The target is the iron-sulfur cluster-binding subunit of bacterial menaquinone reductase.

Target sequence: MVRWAMAIDLEKCSGCQACVVACAAENNVPLGSPQEATMGRLIRWLQMLPRIEGEYPHVRAEVIPMMCFQCERPPCTYVCPVAATYKNPQGIVAQIYWRCIGCRYCVNACPFTLKWFNWFQPRWPATMAEATNPDVSLRDKGVTEKCTFCHHRLQQAKDRTRAEGRPLRPEDYRPACVEACPQGALVFGDLDDPESPVARLARSPRAFRFLEELGTQPKVYFLAATPEA

Starting nanobody, numbered sequentially along the chain: EVQLVESGGGLVQPGGSLTLSCAASGFTSSDYTGAWYRQAPGKKRELVAGIASNGRPFYADSVKGRFTISRDNAKNSVYLQMNSLRAEDTAVYYCAALLYDPRLGGYQLYWGQGTLVTVSS

A model of the two together, with the target as the first chain:
């Protein structure tokens, strides 16, 4: 059984935001409004966040792609009273939107603030009514949402390989953000295969995970950029 | 209000060329990522090409070497030059822009209305 993970090589990342565009298009991420922004309630499945390392005057600043880390021990699943947020056998933390009762326990439980709540009726531009991705359910007011490693693509890969009579392999399934990165900075695959690129990157001396001390065991690894001379 | 307007779609023969344009209005910054998506009948929407604010392009594998994306910051416009067109390139092409909106304090993805490209003999 594949255990899906991602590694993000910050040395290769150019900050171009192709991954943000691809994520928003693939997952029907709704439009924000100024009202939502002033309340701190914008929905950002994948965003570029600043990271500052070191101590002045030896400081390094960079822009980092951030999405749900798909934790091995996900607090958001443990607090969901109706199992709308759940972890599948491959370790993906997914959502069943019609089960969601809007309590927001999962939003509050995420230490990375990478889970979102629809405080307002979500909006998509009128021009997208026929262009939204039909493989991803639109969310309603009162429903939580987040990055799912494009779980709908995993389901499509399972259906395709079953129809072909063969086992699912890591190359059959890639999130939209990985697919879109022109620098190959986002790497996705089977963390349990020691020969996989993601597993090799996860063992790199450059590799780190955010807030690892909290014990959630994130499955998105970041490779620190080499300092410039 | 941010608006994206596509133009340049039409009917073209296989092997022909076409240039799509996307004019953006309602903002004052060149700090945006422009992109083109396409959707063929009965198919899912797919990324075609994009171009970052610094001019760095990116392409889907299916169009590399045939399509060229460019931008004109003075006109807030993004262009897609499509060469060696094939029947499989027939689709509605949508312009998209990921741009910083200071009222939101962050980036927002905006979409155009789409322009039809038909490749047939």
């Amino acid at each position: 059984m594949v255990r899906w993970a991602m590694a993000i090589d910050l040395e290769k990342c150019s900050g171009c935001q192709a991954c943000v565009v691809a994520c928003a298009a693939e997952n029907n991420v709704p439009l924000g409004s100024p009202q939502e922004a002033t309340m701190g309630r914008l929905i950002r499945w994948l965003q570029m966040l600043p990271r500052i390392e070191g101590e002045y005057p030896h400081v390094r600043a960079e822009v980092i792609p951030m999405m749900c880390f798909q934790c091995e021990r996900p607090p958001c699943t443990y607090v969901c009273p109706v199992a709308a947020t759940y972890k599948n056998p491959q370790g993906i933390v997914a959502q069943i939107y019609w089960r969601c009762i809007g309590c927001r326990y999962c939003v509050n439980a995420c230490p990375f603030t990478l889970k979102w709540f629809n405080w307002f009726q979500p909006r998509w531009p009128a021009t997208m009514a026929e262009a939204t991705n039909p493989d991803v359910s639109l969310r309603d007011k009162g429903v939580t949402e987040k990055c799912t490693f494009c779980h709908h693509r995993l389901q499509q890969a399972k259906d395709r390989t079953r129809a072909e009579g063969r086992p699912l392999r890591p190359e059959d399934y890639r999130p939209a953000c990985v697919e879109a990165c022109p620098q190959g900075a986002l790497v996705f695959g089977d963390l349990d295969d020691p020969e996989s690129p993601v597993a090799r990157l996860a063992r790199s001396p450059r590799a780190f995970r955010f807030l690892e001390e909290l014990g959630t065991q994130p499955k998105v690894y970041f490779l620190a950029a080499t300092p410039e001379a | 209000e941010v608006q994206l307007v596509e133009s340049g779609g039409g009917l073209v023969q296989p092997g022909g060329s076409l240039t799509l344009s996307c004019a953006a209005s309602g903002f004052t910054s060149s700090d945006y990522t422009g992109a083109w998506y396409r959707q063929a009948p009965g198919k899912k929407r797919e990324l075609v090409a994009g171009i970052a604010s610094n001019g760095r392009p990116f392409y889907a594998d299916s169009v590399k070497g045939r399509f060229t994306i460019s931008r004109d910051n003075a006109k807030n416009s993004v262009y897609l030059q499509m060469n060696s067109l094939r029947a499989e390139d027939t689709a509605v092409y949508y312009c998209a822009a990921l741009l910083y909106d200071p009222r939101l304090g962050g980036y927002q993805l905006y979409w155009g209305q789409g322009t039809l490209v038909t490749v047939s003999s």

All structures and outcomes here come from computer prediction, and none has been measured in a lab.

What does F58T+L109M do to the starting nanobody?

The binder's F58, in CDR2, rests on target A18 and P182, while L109, in CDR3, meets target V21 and A24. The predicted effect is strongly negative, and the variant cannot be placed reliably on the target. Losing the aromatic ring or reshaping the leucine may spoil nonpolar packing, but the two effects cannot be separated.

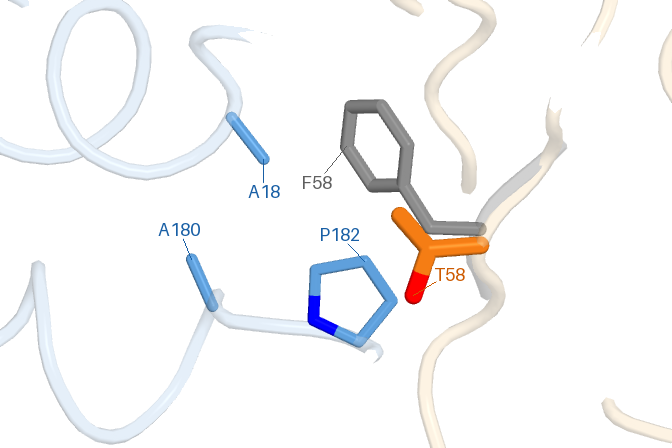
F58T overlaid on the earlier pose, with the old side chain gray, the new one orange, and target A18, A180 and P182 blue. Throughout, dashed lines are the polar contacts of just the one model drawn; some don't hold up in repeat predictions, and the text doesn't count them.

How does L98I compare with the start?

L98, in CDR3, sits against target Q17, V20 and V21. The variant ranks far lower, with no dependable binding geometry. Isoleucine has leucine's size but branches closer to the backbone, so shape probably matters here.

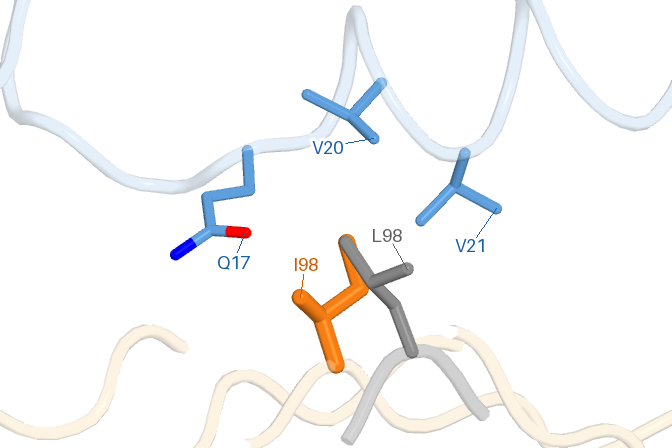
L98I beside target Q17, V20 and V21.

What about L98F?

This swap puts an aromatic ring where leucine meets the same target patch. It underperforms badly in silico, and its placement is uncertain. The ring may be too bulky to lie against the helix carrying target V20 and V21.

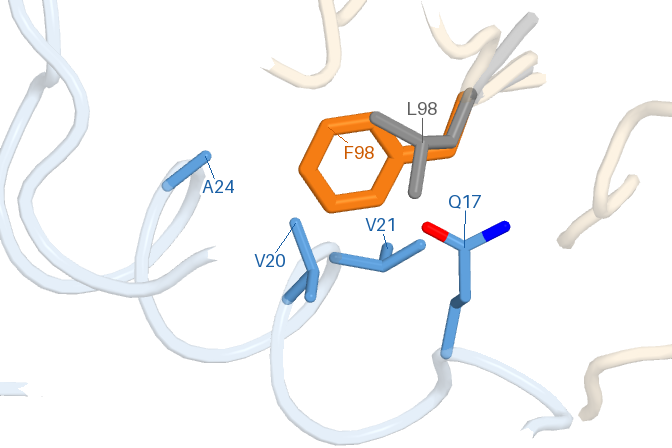
L98F overlaid on the earlier pose, near target Q17, V20, V21 and A24.

What happens when R103E reverses a charge in CDR3?

The binder's R103 leans on target P34. The swap is expected to reduce affinity, and no trustworthy complex emerges. Glutamate may cover the proline less well than the longer arginine, or its charge may suit the surroundings less.

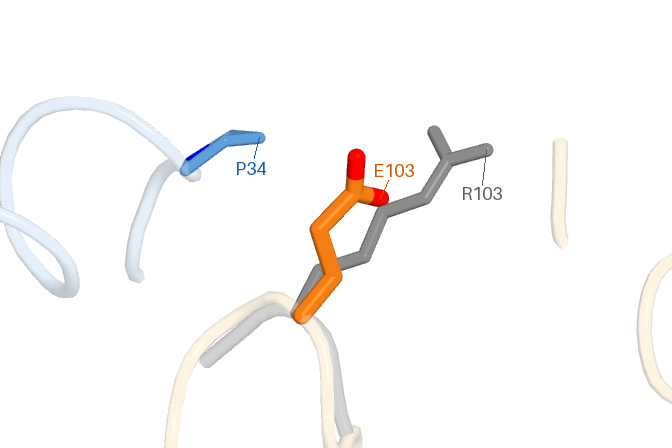
R103E next to target P34.

How does R56G fare?

R56, in CDR2, lies against target S14. The swap is computed to be favorable, making this variant the best design so far. Glycine holds no lasting contact, but the binder's T33 now touches target V21. Removing a long, charged side chain may let the neighboring loops settle more closely.

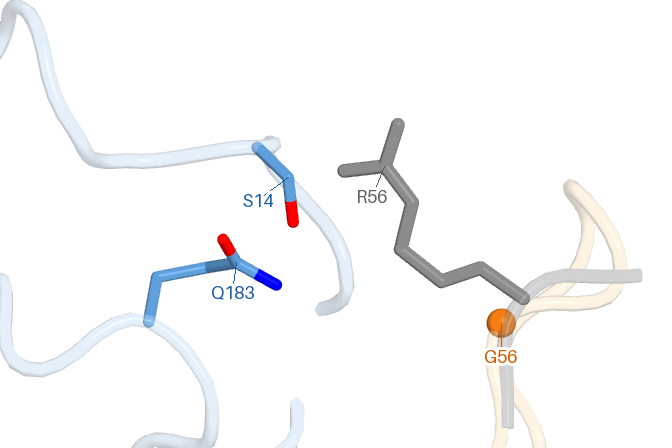
R56G with target S14 and Q183.

With G56 in place, what does L104H do?

L104, in CDR3, nestles against target G32, S33, P34 and A37. The variant ranks far below the best design so far and has no reliable pose. Histidine is flatter and more polar than leucine, and probably fits this surface poorly.

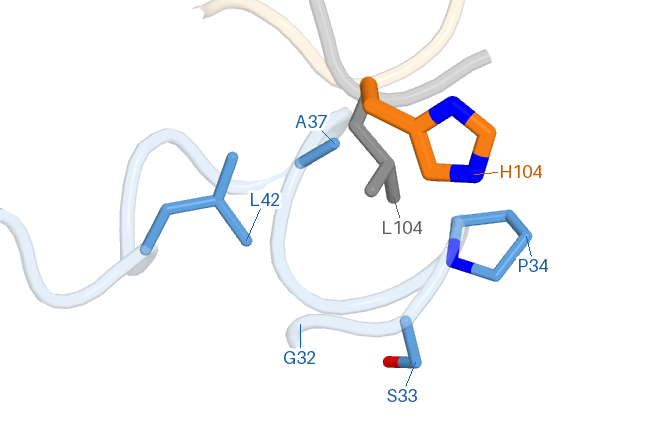
L104H among target G32, S33, P34, A37 and L42.

What comes of pairing two CDR2 swaps in A52G+G56Q?

The binder's A52 touches target C16, while G56 has no steady partner. The pair outperforms the best design so far in silico, and both swaps are carried forward. Q56 lies against target C16 and P182 and hydrogen-bonds to Q183, while G52 only grazes C16. The binder's N54 gains a hydrogen bond to the backbone of target S14, though its R45 loses touch with target T132. Glutamine's neutral amide and the room left by glycine may work together, but neither swap is tested alone.

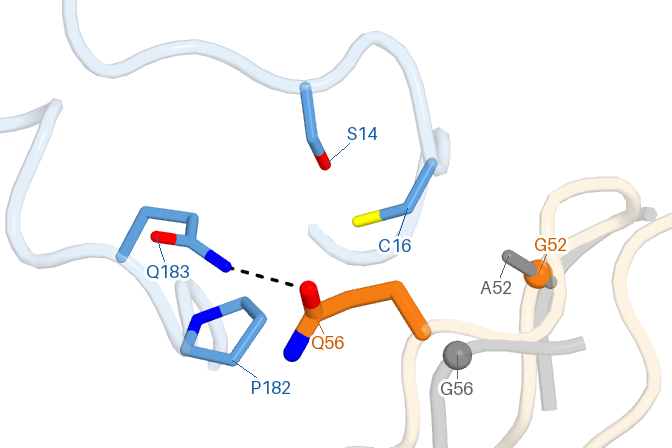
A52G+G56Q near target S14, C16, P182 and Q183.

How does L104I+L109T affect this updated design?

In CDR3, L104 covers target G32, S33, P34 and A37, and L109 meets target V21, A24 and A25. The pair is computed to be highly unfavorable, leaving the binding arrangement unresolved. Both replacements branch near the backbone, and threonine is also smaller and more polar, so either could disturb the packing.

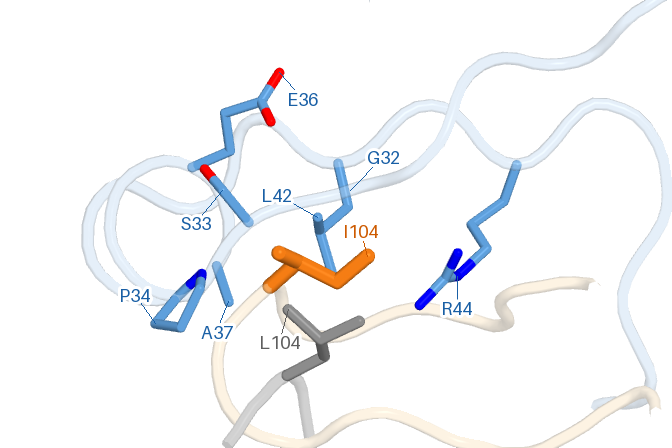
L104I overlaid on the earlier pose, with target residues including G32, S33, P34 and A37.

What is the effect of A35K+L98D?

A35, in CDR1, just brushes target V21, and the binder's L98 contacts target Q17, V20 and V21. Predicted affinity falls sharply, and no credible pose remains. Burying charges beside these valines is probably costly, although each swap's share is unknown.

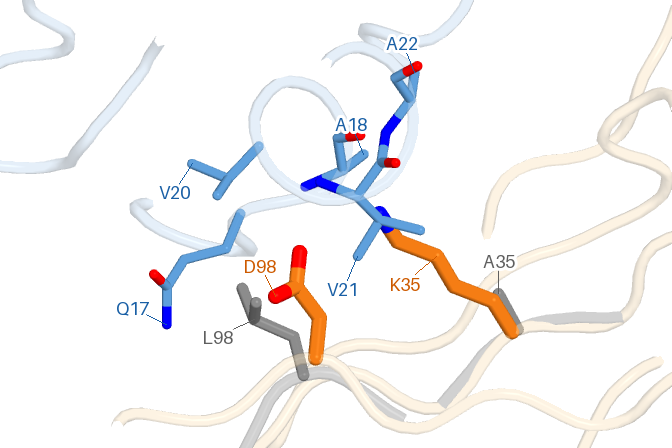
A35K+L98D overlaid on the earlier pose, around target Q17, V20 and V21.

Where does Y110M rank?

Y110, in CDR3, has no consistent contact with the target. The variant ranks much lower. Methionine skims target L31 and the binder's Q108 gains packing against target G32, but binder Y37 loses target V21 and binder R103 loses target P34. The tyrosine may support the shape of CDR3 and so position other residues.

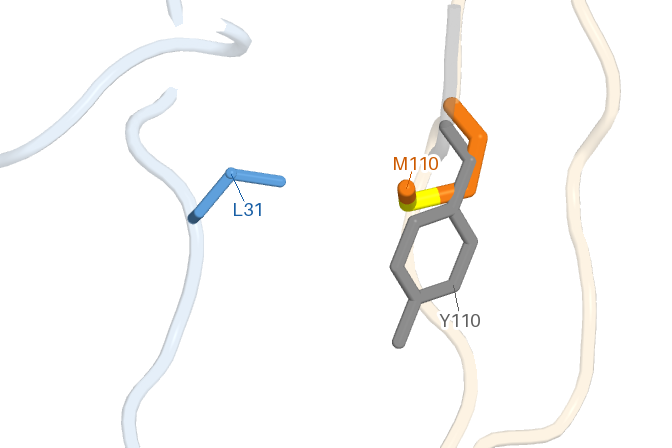
Y110M near target L31.

What does Q56S+Y107V do?

The binder's Q56 touches target C16 and P182 and hydrogen-bonds to Q183, while Y107, in CDR3, bonds through its backbone to target R44. The predicted effect is very negative, with no dependable placement. Serine may be too short to reach glutamine's partners, and valine may distort CDR3; either could be responsible.

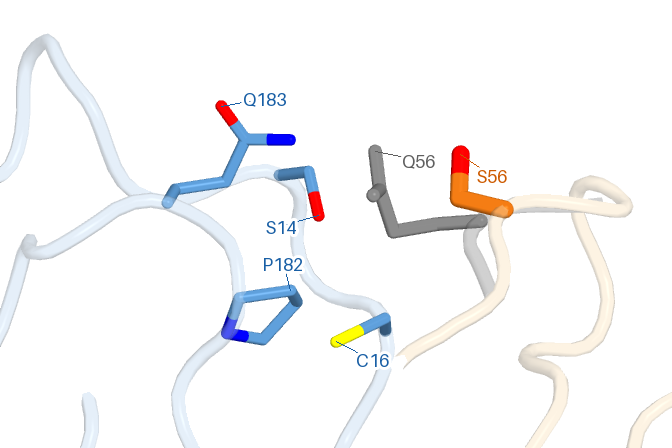
Q56S overlaid on the earlier pose, with target S14, C16, P182 and Q183.

And Y107D on its own?

The tyrosine's steady contact is that backbone hydrogen bond to target R44. The swap is expected to reduce affinity greatly, and the modelled complex becomes uncertain. Aspartate has the same backbone atoms, so the ring may help hold the loop in place, or the new charge may be unwelcome.

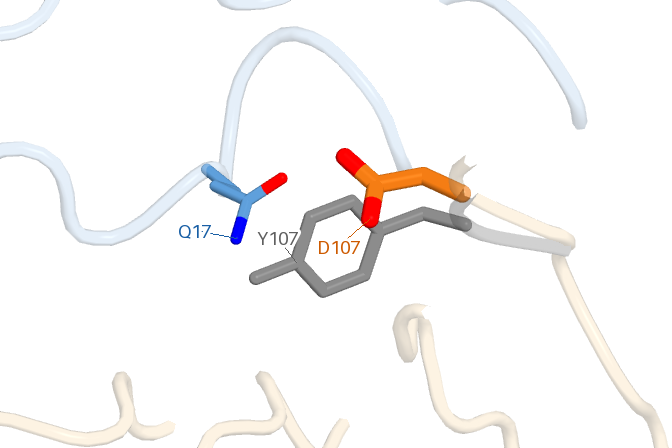
Y107D beside target Q17.

How does F58Y+R103E turn out?

The binder's F58 rests on target A18 and P182, and its R103 on target P34. This variant underperforms by a wide margin in silico. Both new residues keep those contacts, but binder N54 loses its hydrogen bond to target S14, and binder Q56 slips off target C16. The added hydroxyl may nudge CDR2, but R103E is unfavorable alone in the starting design, so F58Y cannot be singled out.

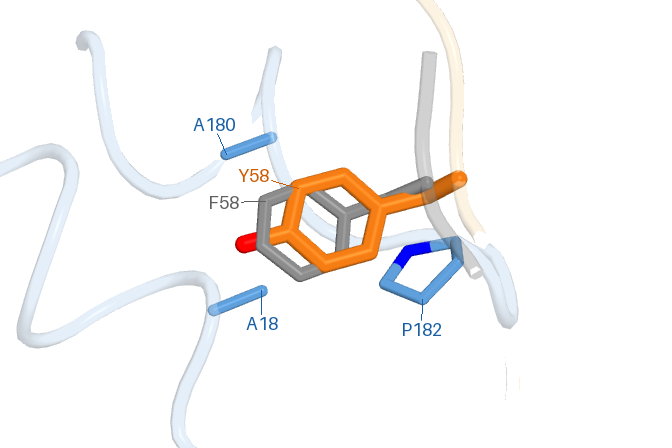
F58Y with target A18, A180 and P182.

What follows from L99I?

L99, in CDR3, makes no regular contact with the target. The swap is expected to enhance affinity substantially, and the variant becomes the best design so far. Isoleucine has no steady target partner either, though binder Q56 now also packs against target Q183. That small change hardly explains so large a gain; branching near the backbone may favor a suitable CDR3 shape.

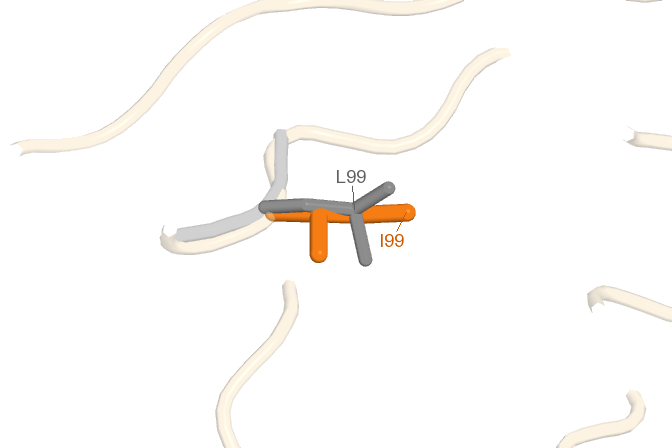
L99I, with no target residue close enough to be drawn.

With I99 retained, what does T33S change?

T33, in CDR1, hydrogen-bonds to the backbone of target C16 and touches target V21. The swap is computed to be strongly unfavorable and yields no reliable pose. Serine keeps the hydroxyl but lacks the methyl group, which probably supplies packing and orients the hydrogen bond.

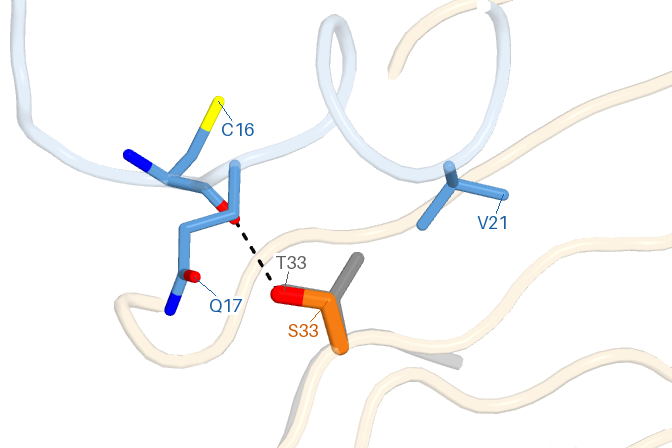
T33S beside target C16, Q17 and V21.

How does L98V compare?

Here a shorter side chain replaces the leucine lying against target Q17, V20 and V21. The variant ranks far lower, and its position on the target is unclear. Valine probably cannot reach far enough to fill the space that leucine occupies.

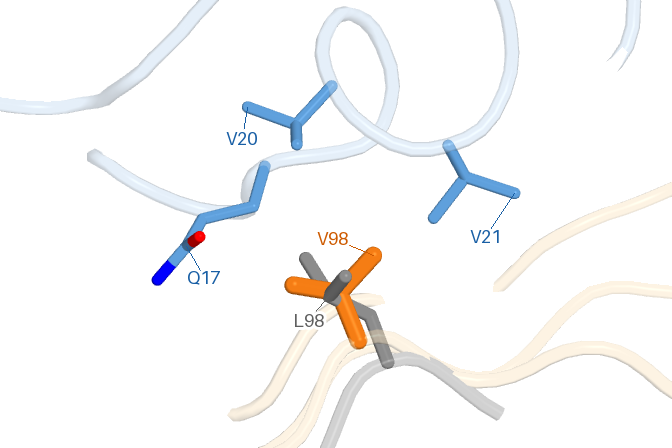
L98V facing target Q17, V20 and V21.

Which design ranks highest overall?

It carries A52G+R56Q+L99I relative to the start, ranks far above it, and has a confidently predicted interface.

Its sequence: EVQLVESGGGLVQPGGSLTLSCAASGFTSSDYTGAWYRQAPGKKRELVAGIGSNGQPFYADSVKGRFTISRDNAKNSVYLQMNSLRAEDTAVYYCAALIYDPRLGGYQLYWGQGTLVTVSS

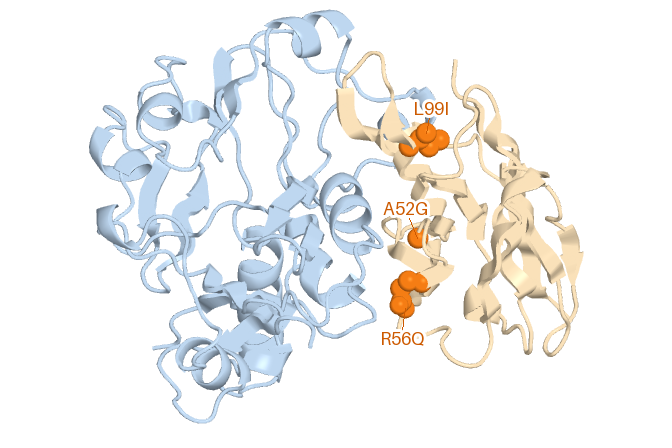
The whole final complex, with the target pale blue, the binder pale orange and side chains that differ from the start as orange spheres.

What does this target want from a binder?

The predictions favor closely fitted nonpolar side chains around target V21, supplied by binder T33, Y37, L98 and L109. Leucine at 98 outranks isoleucine, valine and phenylalanine, and threonine at 33 outranks serine. Near target P34, they favor binder L104 over histidine and R103 over glutamate. In CDR2, the preferred combination is a tiny G52, a neutral Q56 that hydrogen-bonds to target Q183, and an aromatic F58 on target A18 and P182. Framework contacts, including binder K44's salt bridge to target D135 and binder W111's packing on target A25 and M128, are modelled but never varied.

Within CDR3, the predictions also favor isoleucine at 99 and tyrosines at 107 and 110, perhaps for loop shape. They argue against putting charges on the valine patch, treating similar side chains as interchangeable, or assuming that a residue without target contacts is free to change.